Design review of a minibinder against a Hyphomicrobium cupin protein

The starting design was a helical minibinder of 67 residues: NEYVEKIIPLLVKYLQENNDSEEIIDYVQSTLKEMAKVMKNKELSEEEKSEALEQIYKDLMEFIESQ

Its target was a cupin domain-containing protein from Hyphomicrobium sp., possibly one domain of a longer chain: MNIHDVSTLLDAMPVAHVTPDMSEGDAIDCMRVLGTFQGCLMGLVHFHGQTGWERHAGGDEMLFILEGETELTQLTPDGEIQKTARKGDVVQIPAGVWHSQRTLSPVKLMFLTVSEGSEGRATRPTGP

Modelled complex:
Amino acid sequence: MNIHDVSTLLDAMPVAHVTPDMSEGDAIDCMRVLGTFQGCLMGLVHFHGQTGWERHAGGDEMLFILEGETELTQLTPDGEIQKTARKGDVVQIPAGVWHSQRTLSPVKLMFLTVSEGSEGRATRPTGP
Amino acid sequence: NEYVEKIIPLLVKYLQENNDSEEIIDYVQSTLKEMAKVMKNKELSEEEKSEALEQIYKDLMEFIESQ
Repeated sequence: MNIHDVSTLLDAMPVAHVTPDMSEGDAIDCMRVLGTFQGCLMGLVHFHGQTGWERHAGGDEMLFILEGETELTQLTPDGEIQKTARKGDVVQIPAGVWHSQRTLSPVKLMFLTVSEGSEGRATRPTGP
Repeated sequence: NEYVEKIIPLLVKYLQENNDSEEIIDYVQSTLKEMAKVMKNKELSEEEKSEALEQIYKDLMEFIESQ
């Protein structure tokens, strides 16, 4: 049985300043791994900026926002949905859906993400 | 990179099989940091990065097999 003091761990993580074209090495370097949950990688990030676009074909993603405020953009067949999440919110992102974040303040979050089948793009994906 | 695409699924699988071990979680985190350090090293050519990542993959395979 593992107990993770998420608040203490996140407080020890310096803010990573992110851009849409950040390298994969920078992305790996930003996270703190806690373990797995039901096939998802479970981890922590502390960041500020604009992410690139991601999708996770292998399953839904969960983000738990522990600090800060972030604008999430999700692409749909009919356009896009844009919503703001903040401290105390849980974000559920459907499998295979392109999404990105623009933080309004530095964000501390816990993620559950299926790494299998994940893709990233620096620029807004086009096409179906 | 070819070896990043091999290392990550292997780390996740190993972590799933040993999810209650703080030692293994720390090992996985250390491996991820080592990978990131190689990938970010501007003094390495792309070939040198690939060779270093290949060595990380081989060391990981040996470690898993020794458990």

Every structure and binding outcome here was computed, and none was measured.

The binder sat on the target with its first two helices. Leu15 and Gln16 of helix 1 lay over a target strand at Thr36, and Asn19 in the following loop hydrogen-bonded to the target's Asn2 and Thr36. Helix 2 ran from that strand to an acidic target helix, placing Leu32, Ala36 and Met39 against the target's Ile28, and Lys33 and Lys40 beside its aspartates. Each round made substitutions in the template, the best design up to that point, and was judged against it.

Round 1. E34K reversed the charge of a helix 2 residue that had no lasting contact with the target. Under this substitution, predicted affinity held steady. Lys34 found no partner either, which probably explains why its charge mattered so little. The template was unchanged.

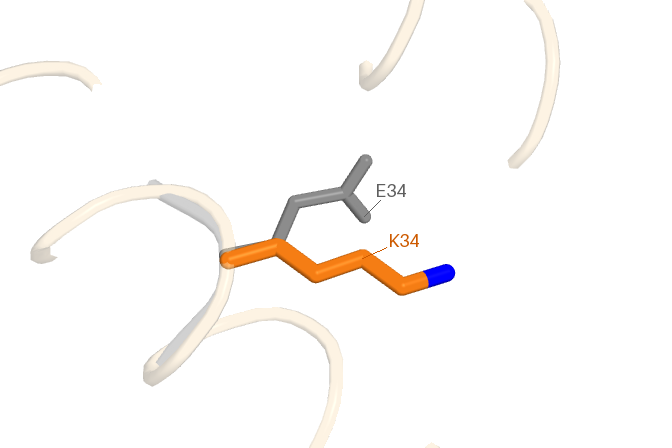
E34K, with no target residue near enough to draw; the close-ups show old side chains in gray, new ones in orange and target residues in blue. The close-ups each come from a single predicted structure, whose polar contacts are dashed; the description keeps to bonds found in a majority of the models.

Round 2. L15Q put an amide in place of the leucine resting on the target's Gly35 and Thr36. The variant was predicted to bind about as tightly as the template. Gln15 hydrogen-bonded to Thr36 and its backbone, while the binder's Gln16 and Asn19 lost their contacts with that residue. Gains and losses may have cancelled, and Leu15 stayed.

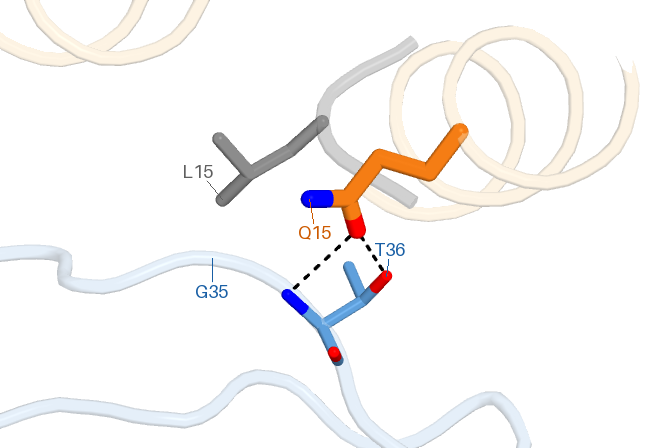
L15Q beside the target's Gly35 and Thr36, with the old binder laid onto the new pose.

Round 3. L15A/N19K/K33E altered the leucine over the target strand, the loop asparagine bonded to Asn2 and Thr36, and a lysine salt-bridged to the target's Asp29. Swapped into the template, the set severely impaired predicted binding and was dropped. No reliable placement emerged. Lost nonpolar surface and an acid facing Asp29 are plausible causes, though neither was tested alone.

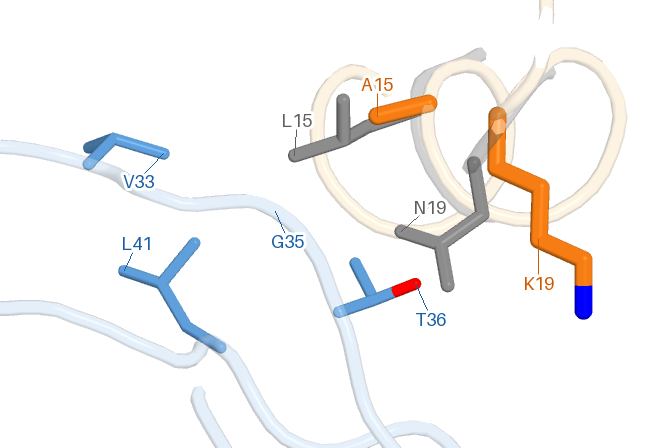
N19K and L15A with the target's Val33, Gly35, Thr36 and Leu41.

Round 4. V12Q/N19S/Q29Y changed a valine that grazed the target's Thr36 and Ser115, the same loop asparagine, and a glutamine hydrogen-bonded to the target backbone at Met31 and Val33. Predicted affinity went down, so the template stood. The binder's position was too uncertain to read contacts from, although a rigid tyrosine ring might struggle to reproduce the glutamine's bonds.

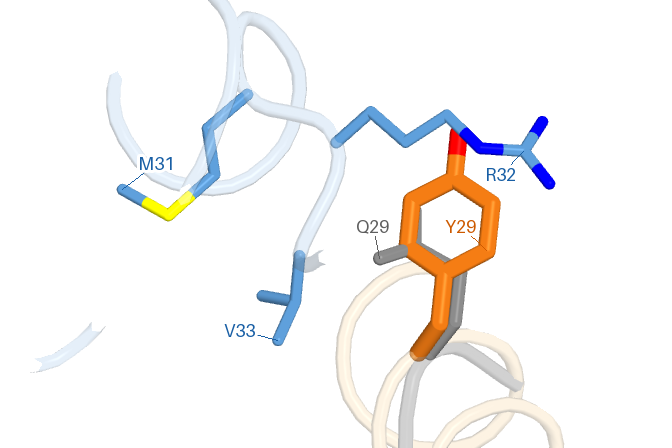
Q29Y with the target's Met31, Arg32 and Val33.

Round 5. M39D replaced the methionine lying against Glu24, Gly25 and Ile28 at the start of the target helix. This design was predicted to bind far more tightly and became the template. Asp39 hydrogen-bonded to the target's Ser23 and the Gly25 backbone. A carboxylate suits the exposed backbone NH groups at a helix's beginning, which may have outweighed repulsion from nearby Glu24. Elsewhere, the binder's Asp20 took over the bond to Asn2 from Asn19, and Val12 reached the target's Leu41.

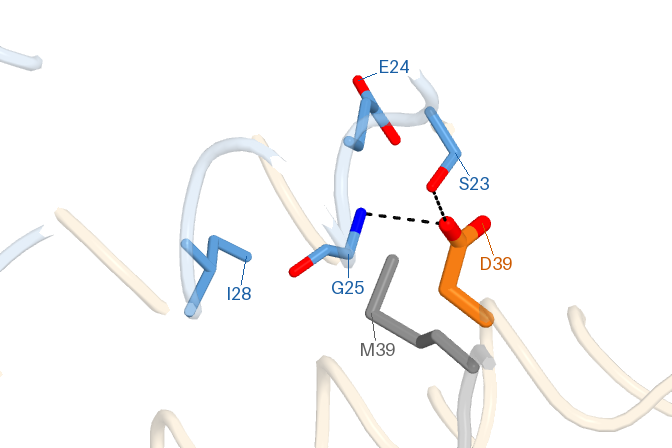
M39D with the target's Ser23, Glu24, Gly25 and Ile28.

Round 6. Q16E/D39L/F63E changed the glutamine against the target's Thr36, the newly placed aspartate, and a helix 3 phenylalanine outside the interface. The combination boosted predicted binding, and all three were carried forward. Glu16 kept its Thr36 contact and added a hydrogen bond to the backbone of the target's Gly39. Leu39 covered Glu24 and Gly25, giving up the hydrogen bonds but also the like-charge pairing, while Glu63 made no steady contact. The new bond and the relieved repulsion could both have contributed.

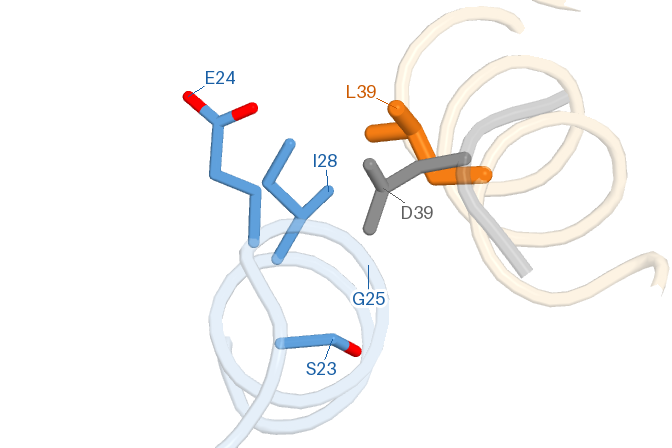
D39L with the target's Ser23, Glu24, Gly25 and Ile28.

Round 7. E16N/Q29I/K40Y replaced two residues bonded to the target backbone, along with the lysine salt-bridged to the target's Asp26 and Asp29. Under these substitutions, computed affinity fell sharply, and none was kept. The complex could not be modelled with confidence. Isoleucine has no side-chain hydrogen bonds to offer and tyrosine no positive charge, so several anchors may have gone at once.

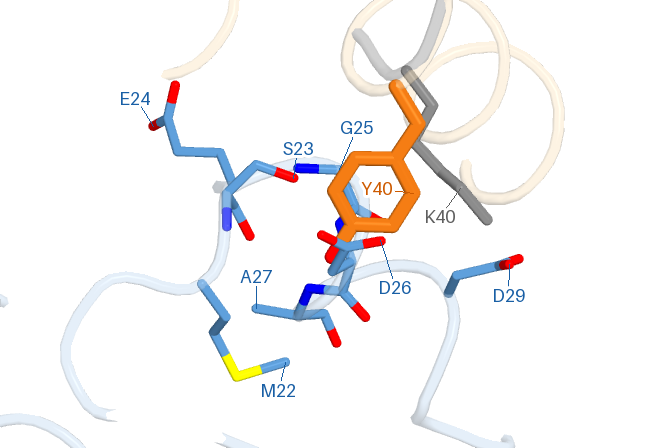
K40Y laid onto the earlier pose, with the target's stretch from Met22 to Ala27 and Asp29.

Round 8. P9N/Q29I/K40F replaced the proline against the target's Glu116, together with the same backbone-bonding glutamine and salt-bridging lysine. The variant was expected to bind far more loosely and was set aside. It had no dependable pose. Sharing Q29I and the loss of Lys40 with round 7, it cast suspicion on those positions without separating them.

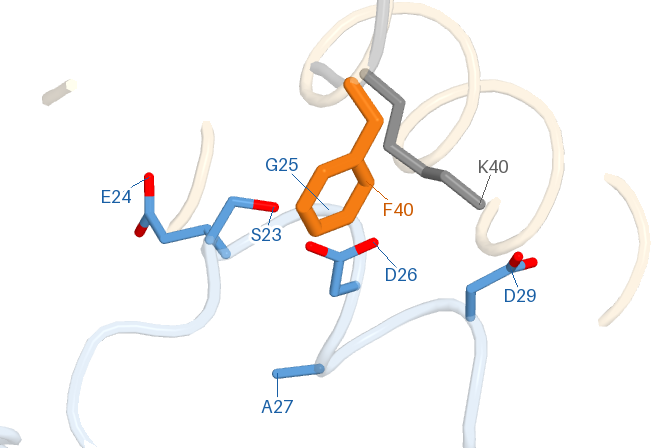
K40F laid onto the earlier pose, with the target's Ser23 to Ala27 and Asp29.

Round 9. I8T/V12L/L15F reworked the face of helix 1, where the three residues touched the target's Ile28, Leu41 and Thr36 respectively. The set greatly weakened modelled binding and was not adopted. Thr8 left Ile28 and only brushed Ser115, Leu12 stayed on Leu41, and Phe15 spread across Val33, Gly35, Thr36 and Leu41. The binder's Gln29 also lost its bond to Met31. The ring's wider reach may have come at the expense of the fit around it, or the polar threonine may have left too little nonpolar cover.

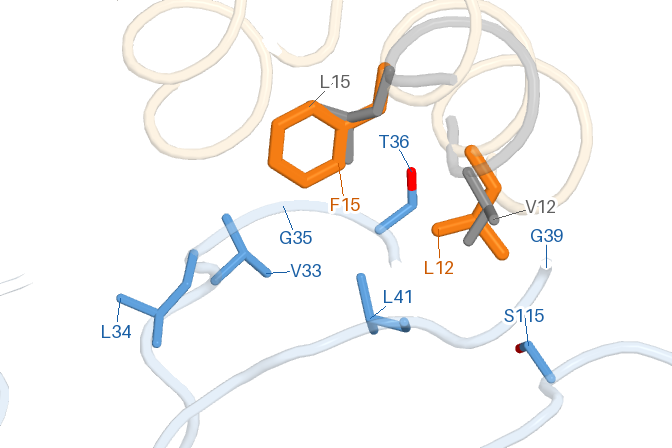
L15F and V12L with the target's Val33 to Thr36, Gly39, Leu41 and Ser115.

Round 10. D20N/L32H/L39Y changed the loop aspartate bonded to the target's Asn2 and Thr36, the leucine on its Ile28, and the leucine over Glu24 and Gly25. Predicted affinity declined, leaving the template in place. Asn20 reproduced the aspartate's contacts, His32 still touched Ile28, and Tyr39 added a hydrogen bond to Glu24. The contacts gave no clear explanation, though the binder's Ile8 lost Ile28, and histidine is probably a poorer partner than leucine for that nonpolar residue.

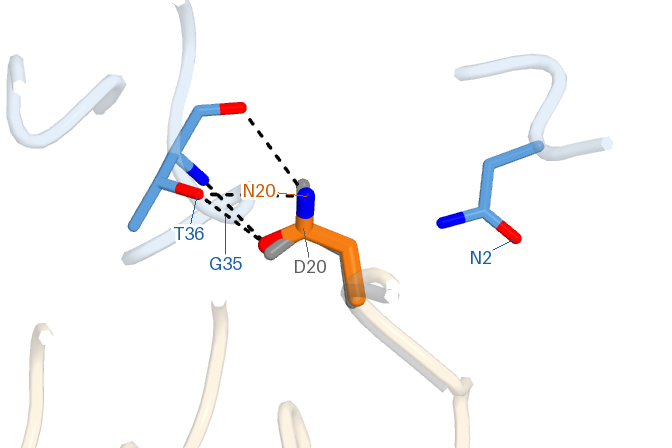
D20N with the target's Asn2, Gly35 and Thr36.

Round 11. P9V/D20T/A36I replaced the proline beside the target's Glu116, the hydrogen-bonding loop aspartate, and an alanine fitted against the target's Gly25, Ile28 and Asp29. This binder was predicted to hold the target far more loosely and was discarded. No convincing pose was found. Isoleucine may have been too bulky where the helices approached closely, or threonine may have disrupted the loop's bonds.

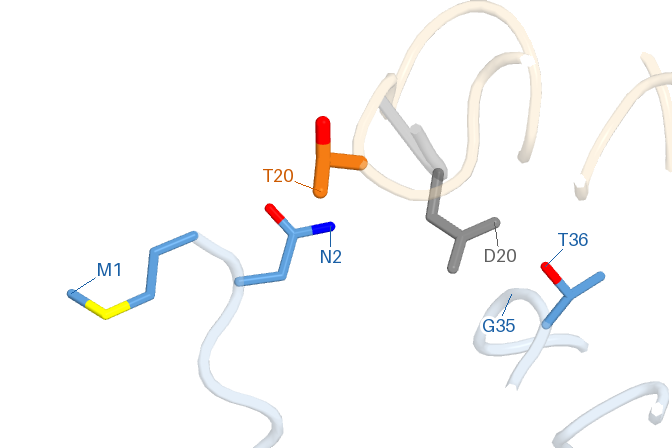
D20T with the target's Met1, Asn2, Gly35 and Thr36.

Round 12. K37A trimmed a helix 2 lysine with no persistent target contact. Swapped into the template, it left predicted binding essentially unaltered and was not retained. Ala37 also stayed clear of the target, suggesting that positive charge counted for little here without a partner.

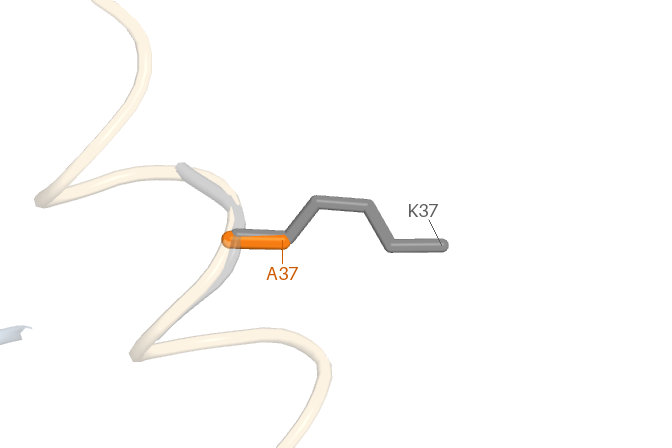
K37A, with no target residue close enough to be shown.

Round 13. K40F, on its own, replaced the lysine that lay on the target's Gly25 and paired with Asp26 and Asp29. Computed affinity dropped steeply, and Lys40 stayed. The binder no longer had a well-defined position. A nonpolar ring cannot balance two carboxylates, so the lost salt bridges were the likely cause. Removing this lysine could by itself have accounted for rounds 7 and 8.

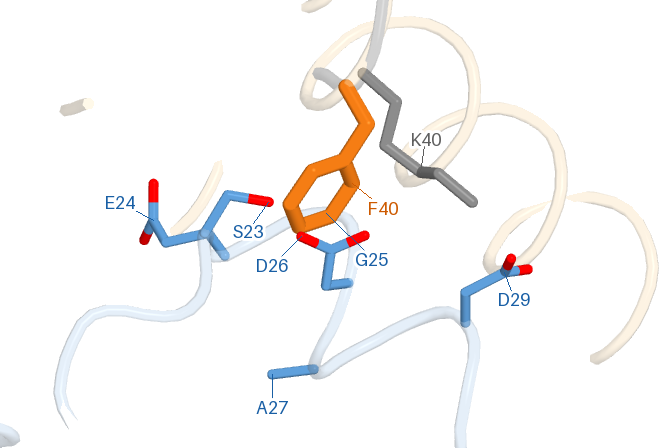
K40F alone, laid onto the earlier pose, with the target's Ser23 to Ala27 and Asp29.

Round 14. I8F/P9V/Q29R changed the isoleucine on the target's Ile28, the proline on Glu116, and the glutamine bonded to the Met31 and Val33 backbone. The design was predicted to bind more tightly and became the template. Phe8 spanned Ile28, Met31 and Leu41, and Val9 touched Ser115 and Glu116. Arg29 kept the Val33 bond despite lying near the target's like-charged Arg32. The binder's Glu5 gained a bond to the Gly117 backbone, while Lys40 kept only its Asp29 salt bridge. Fuller hydrophobic cover and a proline-free helix may both have helped, but no substitution was isolated.

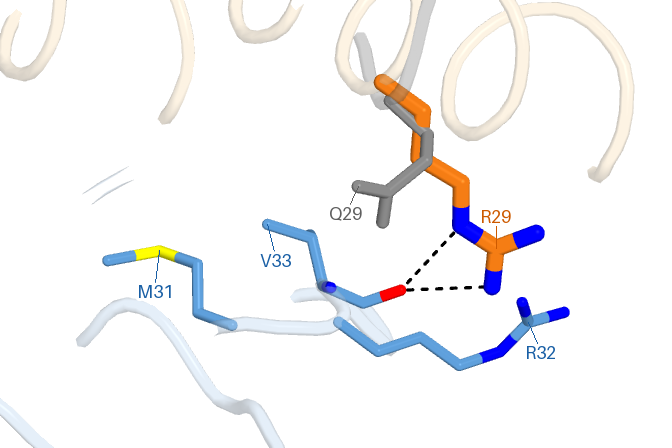
Q29R with the target's Met31, Arg32 and Val33.

Round 15. L15F/A36V/K40E enlarged the leucine on the target's Gly35 and Thr36 and the alanine on Gly25 and Ile28, and reversed the charge paired with Asp29. Together they badly impaired predicted binding and were rejected. No trustworthy pose remained. Glutamate facing two aspartates seems a sufficient explanation, so the round said little about the larger side chains.

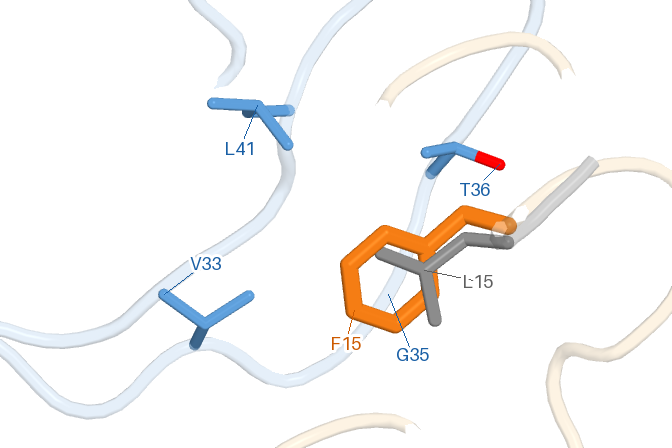
L15F with the target's Val33, Gly35, Thr36 and Leu41.

Round 16. E5L/E16D/A36T altered the glutamates bonded to the target backbone at Gly117 and Gly39, and the alanine against Gly25 and Ile28. Expected affinity went down a long way, and the template was kept. Leu5 only skimmed Ser115 and Ser118, Asp16 bonded to Thr36 instead of Gly39, and Thr36 of the binder hydrogen-bonded to the target's Asp29. The new bonds apparently did not make up for losing both backbone anchors along helix 1.

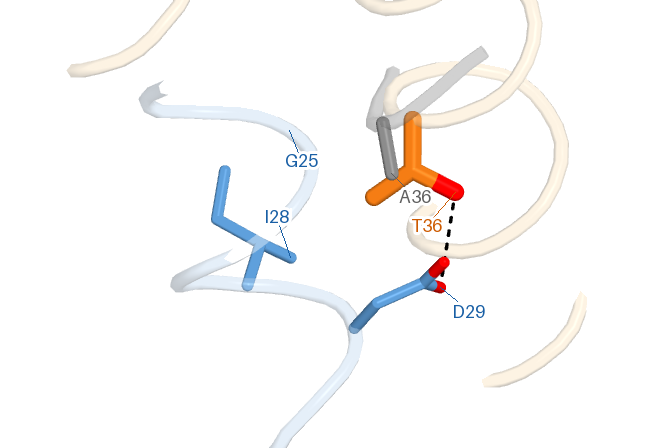
A36T with the target's Gly25, Ile28 and Asp29.

Round 17. N1A/E16N/K40E changed a terminal asparagine in marginal contact with the target's Glu24, the glutamate bonded to Gly39, and the lysine paired with Asp29. The variant was modelled as binding much more loosely and went no further. Its placement was uncertain. Charge reversal at position 40 was again the likeliest cause, perhaps compounded by the shorter reach of Asn16.

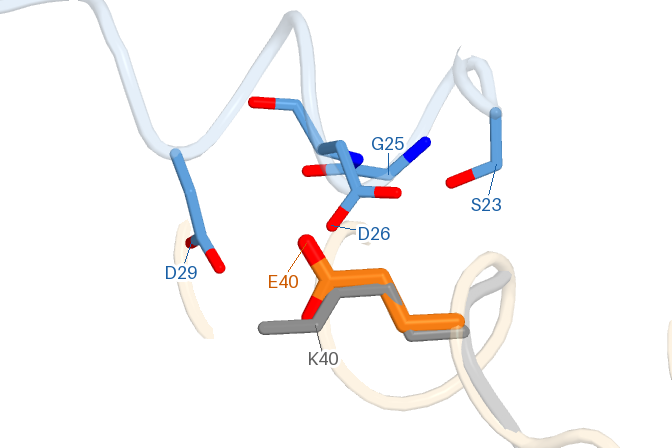
K40E laid onto the earlier pose, with the target's Ser23, Gly25, Asp26 and Asp29.

Round 18. E5D/F8Y/K40E shortened the glutamate bonded to the target's Gly117, added a hydroxyl to the ring on Ile28, Met31 and Leu41, and reversed the salt-bridging lysine. The set cut predicted binding heavily and was not kept. The pose shifted: Asp5 retained its contacts, but Tyr8 left the hydrophobic patch for Ser115 and Glu116, and Glu40 moved to Ser23 and Glu24. The binder's Arg29 now paired with Asp29. Repulsion at position 40 and a poorly buried hydroxyl could each have driven the move.

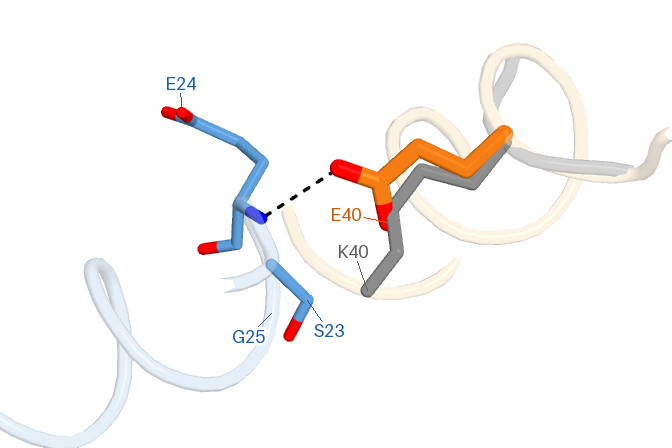
K40E with the target's Ser23, Glu24 and Gly25, the old binder laid onto the new pose.

Round 19. E5N/N19Y/D20T changed the glutamate at the target's Glu116 and Gly117, an asparagine just reaching Asn2, and the aspartate bonded to Asn2 and Thr36. Under these substitutions, predicted affinity fell markedly, and the template stood. Asn5 bonded to the Ser115 backbone instead, and Tyr19 took over the backbone bond to Asn2. Thr20 only grazed Met1 and Asn2, so the loop's lost hold on the target's Thr36 probably contributed.

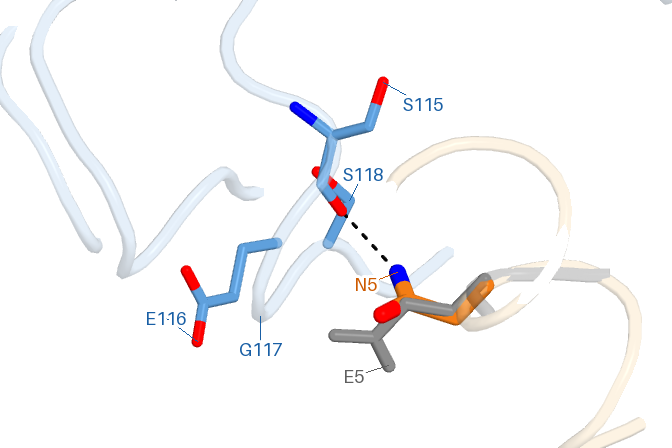
E5N with the target's Ser115, Glu116, Gly117 and Ser118.

The best design overall came from round 14 and carried I8F/P9V/Q16E/Q29R/M39L/F63E relative to the start. It was predicted to bind far better than the starting design, with a confidently modelled interface. Its sequence was: NEYVEKIFVLLVKYLEENNDSEEIIDYVRSTLKEMAKVLKNKELSEEEKSEALEQIYKDLMEEIESQ

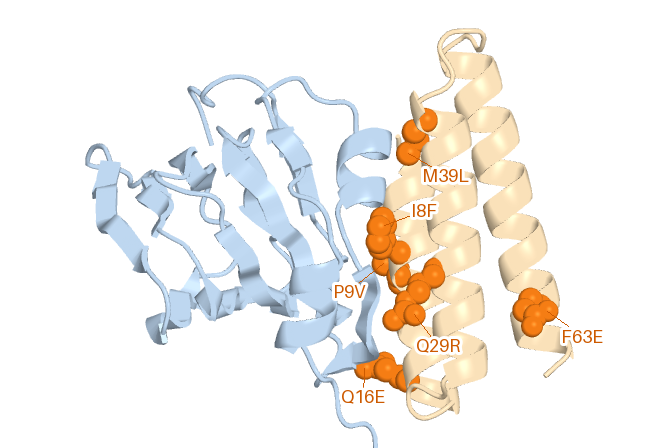
The whole final complex, with the target in pale blue, the binder in pale orange and side chains that differ from the start as orange spheres.

For this target, the predictions most clearly favored lysine at binder position 40, facing the target's Asp26 and Asp29. Every aromatic or acidic replacement fared far worse. Nearby, position 39 accepted either an aspartate bonding to the start of the target helix or a leucine covering it, whereas positions 34 and 37 lay outside the interface and tolerated the changes tried.

The remaining preferences rested mostly on combined substitutions and are less certain. The favored design covered the target's Ile28, Met31, Val33 and Leu41 with the nonpolar Phe8, Val12, Val28 and Leu32, set Val9 against Ser115 and Glu116, and kept Ala36 small. Leu15 lay on the strand, where glutamine did about as well. Around this center, the predictions favored polar side chains able to reach the target backbone: Glu5 to Gly117, Glu16 to Gly39, Asp20 to Thr36, and arginine or glutamine at 29 to Val33. Besides losing Lys40, the changes to be wary of were hydroxyl-bearing residues at 8, phenylalanine at 15, shorter side chains at 16, threonine at 20 and branched residues at 36, all of which appeared only in designs predicted to bind much more weakly.